User: The target is a c-type cytochrome from Quatrionicoccus australiensis.

Target sequence: MQRISSLIAGLLFSSWLLPLQAQQVRPETSIKWRQSAYQVMSWSTSRIRANVEGQFSRDEVIRSASLLNALATAGMGGLYPPGSESGSGWHETTARPEIFRNPALAGERAGALAREAGTLLTVAQAADVAAIKQQYGKVVQACRACHDDFKIRE

Starting minibinder: QSFKDMVEDELLKKIAEEIKKLKGEDKLRLILAAKAKFDRKTLYKLRKELDDDLGDFFDIVVFPDL

The predicted pose of the binder on its target:
């Protein structure tokens, strides 16, 4: 009877190891994941702008800045594996080859966004719309810097 | 330059002027409507009608990913 328990444990252990070592996420899946993350960052940024230009909700700005900061610090570089330089996720990737060739600059741009989003989250606590709007502008500039270096535009 | 292209160019200028005037949710709604209606080439033409601040926001909404 002990042999059955050992066989079951061995099979479970082996299946956990095999997926982690032998299987890579397909490039198309990595493209889908990063495209999805950028859509959520776009949503978060849009909510903040709507709030500073219209009906202001401190709680919505905090939630949006928190989500933006979380995604900016989530290690998006891991979604650019070899093979994902071209192809489609939800649509054809618009990443320029430069993001694969210059990971140091890509990391610097991501770091700048993460810092500005983190500062926005802090600033939003005080519910000062003018201060939030100023810091939002810095977040947008960090987005633009990365887009200028790494996004296909036409 | 066809008459069709001239009419489209004028429509894009009018849409850009409306985006500039609107605030908050209405601005976002119009940008999203444009995103849903026009192809990528036309959306870049519309982007060119916007100043740097609004254009950067348009890019985040319309062309968000890499």
């Amino acid at each position: 009877m002990q042999r059955i328990s050992s066989l079951i444990a061995g099979l479970l252990f082996s299946s956990w190891l095999l997926p982690l070592q032998a299987q890579q996420v397909r490039p198309e899946t990595s493209i889908k994941w990063r495209q999805s993350a950028y859509q959520v960052m776009s949503w978060s940024t849009s909510r903040i702008r709507a709030n500073v230009e219209g009906q202001f909700s401190r709680d919505e700005v905090i939630r949006s800045a928190s989500l933006l900061n979380a995604l900016a610090t989530a290690g998006m570089g891991g979604l650019y594996p070899p093979g994902s330089e071209s192809g489609s996720g939800w649509h054809e990737t618009t990443a320029r080859p430069e993001i694969f060739r210059n990971p140091a600059l890509a990391g610097e741009r991501a770091g700048a966004l993460a810092r500005e989003a983190g500062t926005l989250l802090t600033v939003a606590q005080a519910a000062d719309v003018a201060a939030i709007k100023q810091q939002y502008g810095k977040v947008v500039q960090a987005c633009r810097a990365c887009h200028d270096d790494f996004k296909i535009r036409e | 330059q066809s008459f069709k292209d001239m009419v489209e160019d004028e429509l894009l200028k009018k849409i850009a002027e409306e985006i500039k005037k609107l605030k908050g949710e209405d601005k976002l709604r119009l940008i999203l409507a444009a995103k849903a209606k026009f192809d990528r080439k036309t959306l870049y033409k519309l982007r060119k009608e916007l100043d740097d601040d609004l254009g950067d926001f348009f890019d985040i909404v319309v062309f968000p990913d890499l």

Nothing here was measured: all structures and effects on binding are computed predictions.

Does mutating binder D to E at position 26 leave binding intact?

Model: Yes, predicted binding is essentially untouched. Neither side chain at this helix 2 position holds a contact with the target, so the starting design remains the current lead.

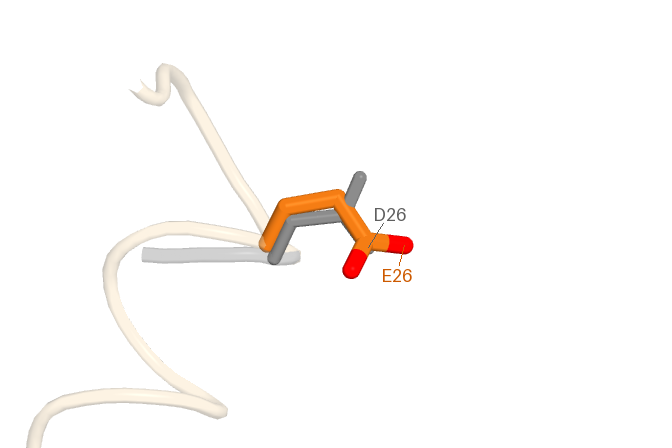
D to E at position 26, with no target residue near enough to draw; close-ups show old side chains gray, new ones orange and target residues blue. Throughout, dashed lines are the polar contacts of just the one model drawn; the text counts only contacts that most of the models share.

User: Claim: D to E at position 52 with L to F at position 66 binds better than the current lead. Agree?

Model: Agree, it is predicted to bind better, and becomes the current lead. In helix 4, D52 only grazes target R144, while the longer E52 forms a salt bridge with it. At the binder's C-terminus, F66 keeps leucine's contacts and adds target Y80, T94, I99 and H147, plausibly filling this aromatic-rich pocket more completely. Either mutation could be responsible.

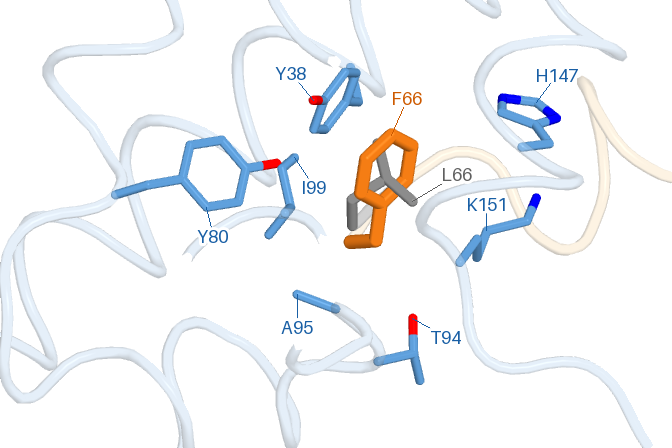
L to F at position 66, with target Y38, Y80, I99 and H147.

User: Does K to E at position 27 with F to K at position 57 weaken or strengthen binding?

Model: It greatly weakens predicted binding, and no reliable complex emerges. Binder K27 in helix 2 sits near the like-charged target R49, so glutamate looks reasonable. But F57 in helix 4 rests against target S46 and R49, and lysine may trade that packing for repulsion. The two effects can't be separated.

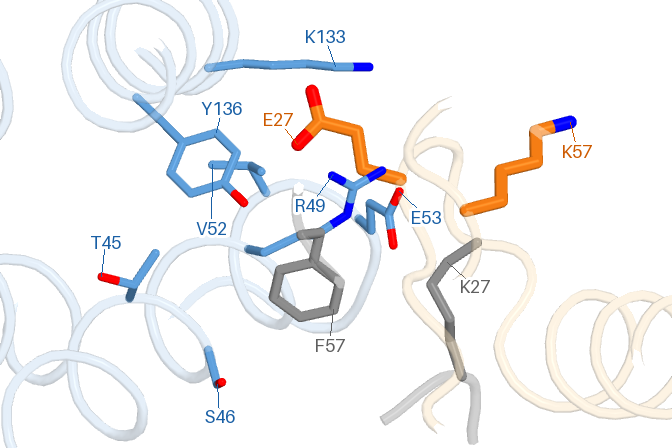
F to K at position 57 and K to E at position 27, overlaid on the lead's pose, with target S46, R49 and E53.

User: Should F to M at position 66 bind worse than the current lead?

Model: Yes, far worse in the prediction, with no dependable placement on the target. Flexible methionine probably cannot replace the ring's broad contact with target Y38, Y80, H147 and F150. Leucine does give a modelled complex, so shape may matter as well as aromaticity.

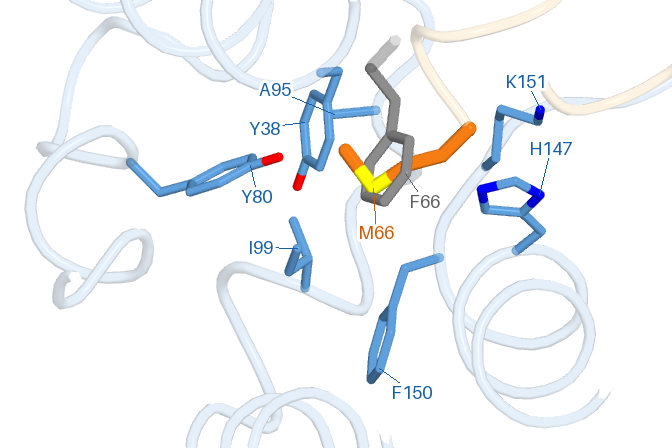
F to M at position 66, overlaid on the lead's pose, with target Y38, Y80, H147 and F150.

User: Does L to I at position 54 cost any binding?

Model: No, predicted binding holds, and the lead stays. Both hydrophobic side chains merely brush target R49 from helix 4.

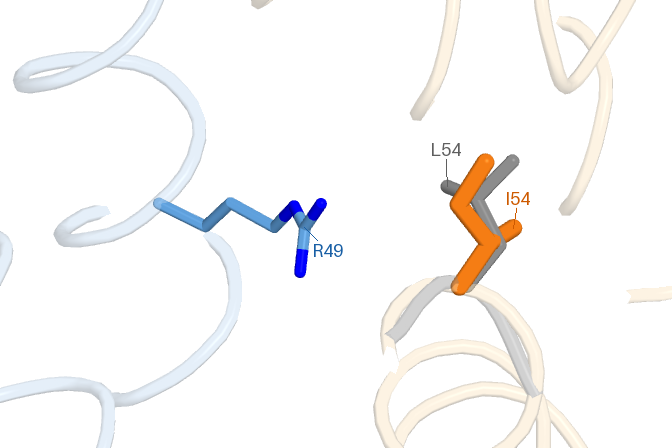
L to I at position 54, with target R49.

User: Does L to W at position 54 with P to Q at position 64 leave binding intact?

Model: No, predicted binding is severely impaired, and the binder's placement is uncertain. Binder P64 lies against target S42 and may stiffen the tail leading to F66. Glutamine could loosen that tail, or tryptophan could be too bulky at position 54.

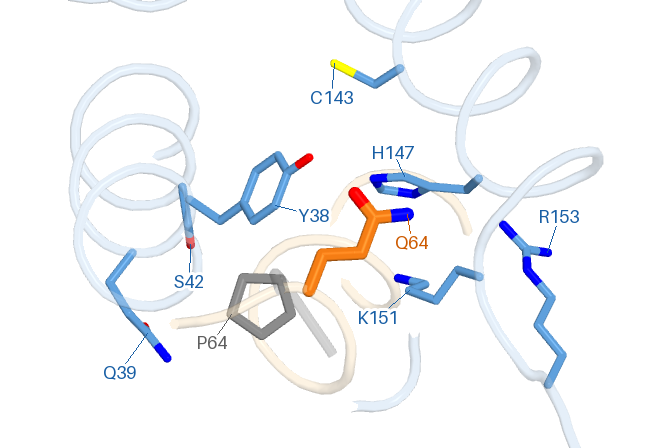
P to Q at position 64, overlaid on the lead's pose, with target Y38, Q39 and S42.

User: Claim: E to L at position 25 with V to M at position 61 beats the current lead. Agree?

Model: Disagree; it is expected to bind far worse, without a credible complex. Leucine cannot make the salt bridge from binder E25, in helix 2, to target R47. Methionine also adds length in helix 4, where V61 skims target S42 and S46. Either could hurt.

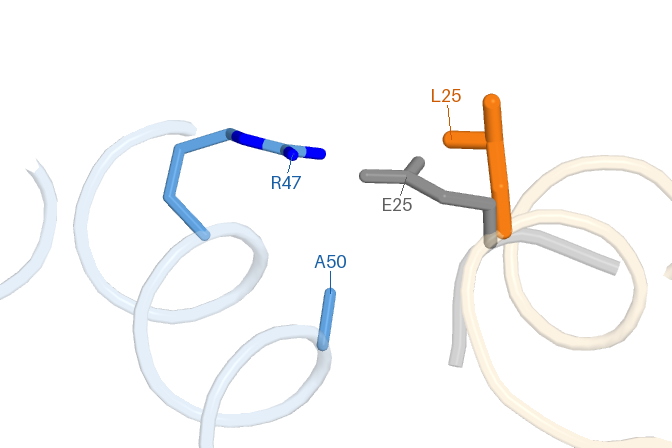
E to L at position 25, overlaid on the lead's pose, with target R47 and A50.

User: Does Y to F at position 44 with D to L at position 56 weaken or strengthen binding?

Model: It sharply weakens predicted binding, leaving no trustworthy pose. Binder Y44 in helix 3 lies against target R153 and E154, and loses only its hydroxyl. D56 in helix 4 touches target V140 and pairs with R144. Losing that charge seems the likelier cause, though neither mutation appears alone.

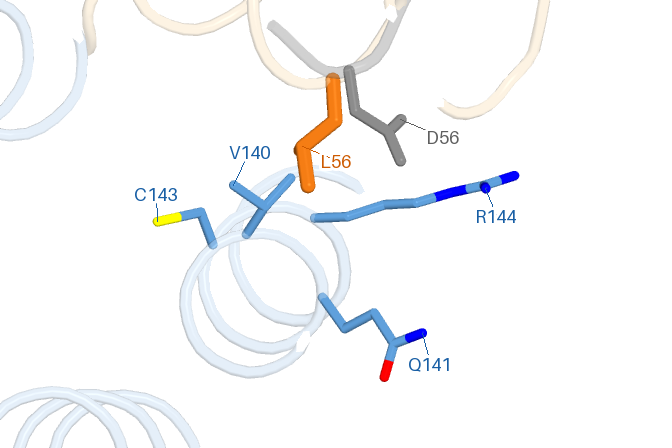
D to L at position 56, overlaid on the lead's pose, with target V140 and R144.

User: Should E to Y at position 25 bind worse than the current lead?

Model: Yes, far worse by prediction, and no convincing complex forms. As a single mutation, it points more directly to the value of the binder's negative charge opposite target R47.

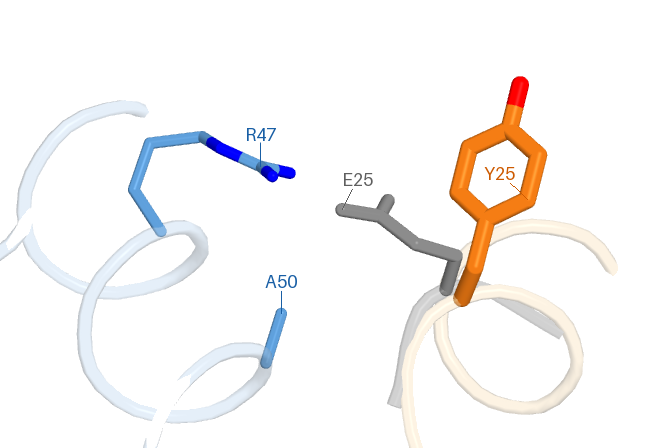
E to Y at position 25, overlaid on the lead's pose, with target R47 and A50.

User: Does K to A at position 23 with F to Y at position 66 cost any binding?

Model: Yes, much of the predicted binding is lost, and the pose is unresolved. Binder K23, in a loop, has only marginal contact with target E53. Tyrosine's hydroxyl may not fit the pocket around F66, but this pair doesn't establish that.

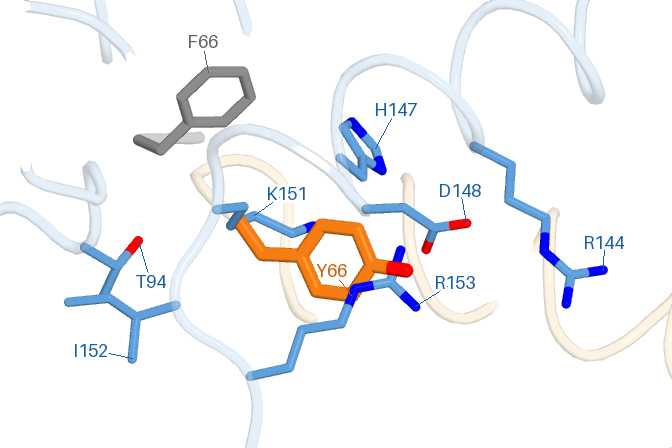
F to Y at position 66, overlaid on the lead's pose, with target T94, H147 and K151.

User: Does E to W at position 25 leave binding intact?

Model: No, it badly impairs predicted binding. Binder W25 does lie against target R47 and A50, but the salt bridge is gone. As with leucine and tyrosine, an uncharged side chain seems a poor substitute for the acid.

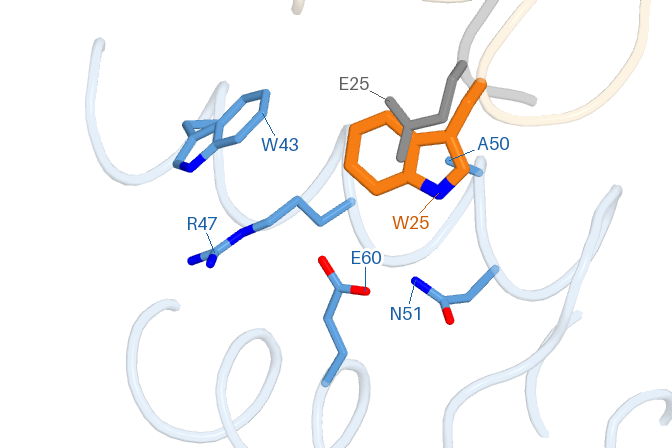
E to W at position 25, with target R47 and A50.

User: Claim: G to A at position 55 binds better than the current lead. Agree?

Model: Agree, it binds better in the prediction and becomes the current lead. Neither residue has a lasting target contact, yet binder K27 gains a salt bridge with target E53, and F66 reaches target C146. Alanine favors helices more than glycine does, so it may steady helix 4.

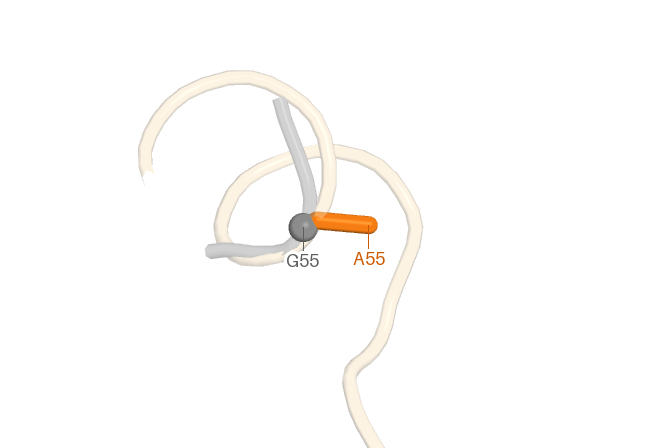
G to A at position 55, with no target residue near enough to draw.

User: Does P to F at position 64 weaken or strengthen binding?

Model: It greatly weakens predicted binding. Binder F64 keeps target S42 and adds Y38, M41 and H147, but F66 loses its backbone hydrogen bond with target A95 and its contact with I99. Without proline, the tail apparently seats its last residue less well.

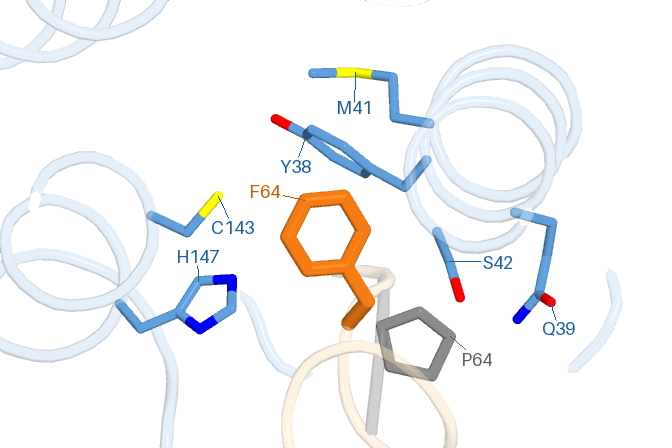
P to F at position 64, with target Y38, M41, S42 and H147.

User: Should V to N at position 61 bind worse than the current lead?

Model: Yes, it is predicted to be worse. Binder N61 hydrogen bonds to target S46, and P64 reaches target Q39, but I60 loses target T45 and F66 loses C146. The polar contact seems to come at the expense of neighboring packing.

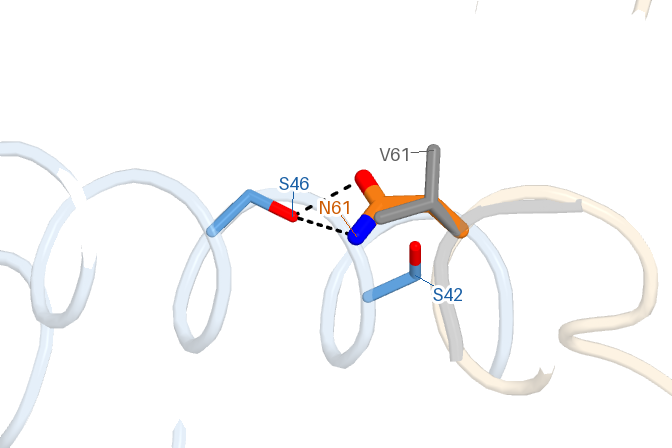
V to N at position 61, with target S42 and S46.

User: Does D to E at position 26 with Y to N at position 44 cost any binding?

Model: No, it gains predicted binding and becomes the current lead. Binder N44 gives up tyrosine's packing and its hydrogen bond to the backbone of target E154, bonding to the backbone of R153 instead. Binder D59 gains a hydrogen bond to target H147 and a salt bridge with K151, perhaps because the smaller neighbor lets the target's tail settle. E26 still makes no stable contact and was neutral in the starting design, so N44 is the likelier contributor.

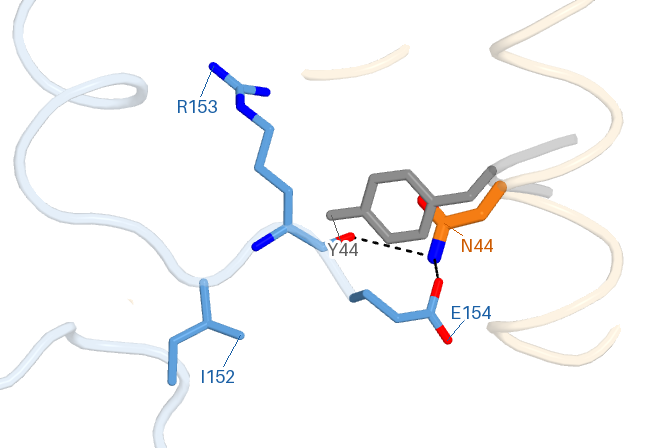
Y to N at position 44, with target I152, R153 and E154.

User: Does K to R at position 23 with V to H at position 61 leave binding intact?

Model: No, predicted binding is heavily impaired. Binder R23 hydrogen bonds to the backbone of target E53, and H61 to target S42. However, binder K27 loses its salt bridge with E53, F57 loses target S46, and I60 loses T45. Histidine may crowd its neighbors, echoing asparagine, though arginine could share the blame.

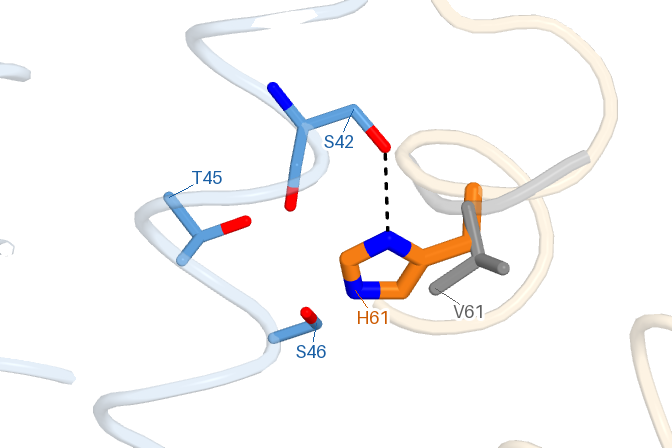
V to H at position 61, with target S42, T45 and S46.

User: Claim: L to V at position 54 with F to S at position 57 beats the current lead. Agree?

Model: Disagree; it is computed to bind far worse. Binder V54 makes no firm contact, and S57 replaces the ring's packing on target S46 and R49 with a hydrogen bond to R49. Contacts shift elsewhere too, with binder R40 losing its bond to target I152. Losing the ring is a plausible cause, as with lysine, but both mutants carry a second mutation.

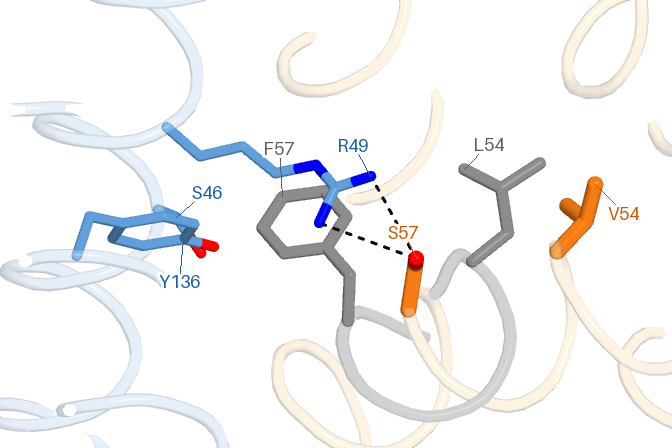
F to S at position 57 and L to V at position 54, with target S46, R49 and Y136.

User: Which design is best overall, and what does this target want?

Model: The current lead, predicted to bind far better than the start. It carries E26, N44, E52, A55 and F66.

Final sequence: QSFKDMVEDELLKKIAEEIKKLKGEEKLRLILAAKAKFDRKTLNKLRKELDEDLADFFDIVVFPDF

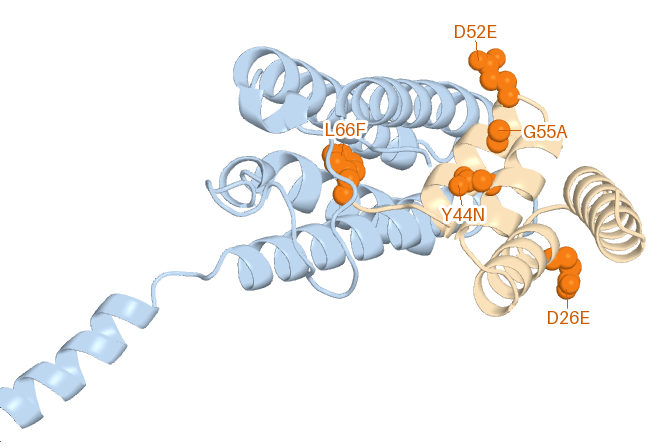
The final complex, with the target pale blue, the binder pale orange and mutated side chains as orange spheres.

The predictions favor phenylalanine at binder position 66, in the pocket lined by target Y38, Y80, H147 and F150, with proline at 64 apparently positioning it. Binder F57 and I60 supply hydrophobic packing along the target helix running from S42 to R49.

They also favor binder acids facing the target's basic residues: E25 with R47, E52 and D56 with R144, D53 with R49, and D59 with K151 and R153. Alanine is preferred to glycine at binder position 55, and asparagine appears to suit 44.

They disfavor uncharged replacements at binder position 25, methionine at 66, phenylalanine at 64, and asparagine or probably larger residues in place of V61. A new contact appears to be a poor trade when it costs a salt bridge or disturbs existing packing.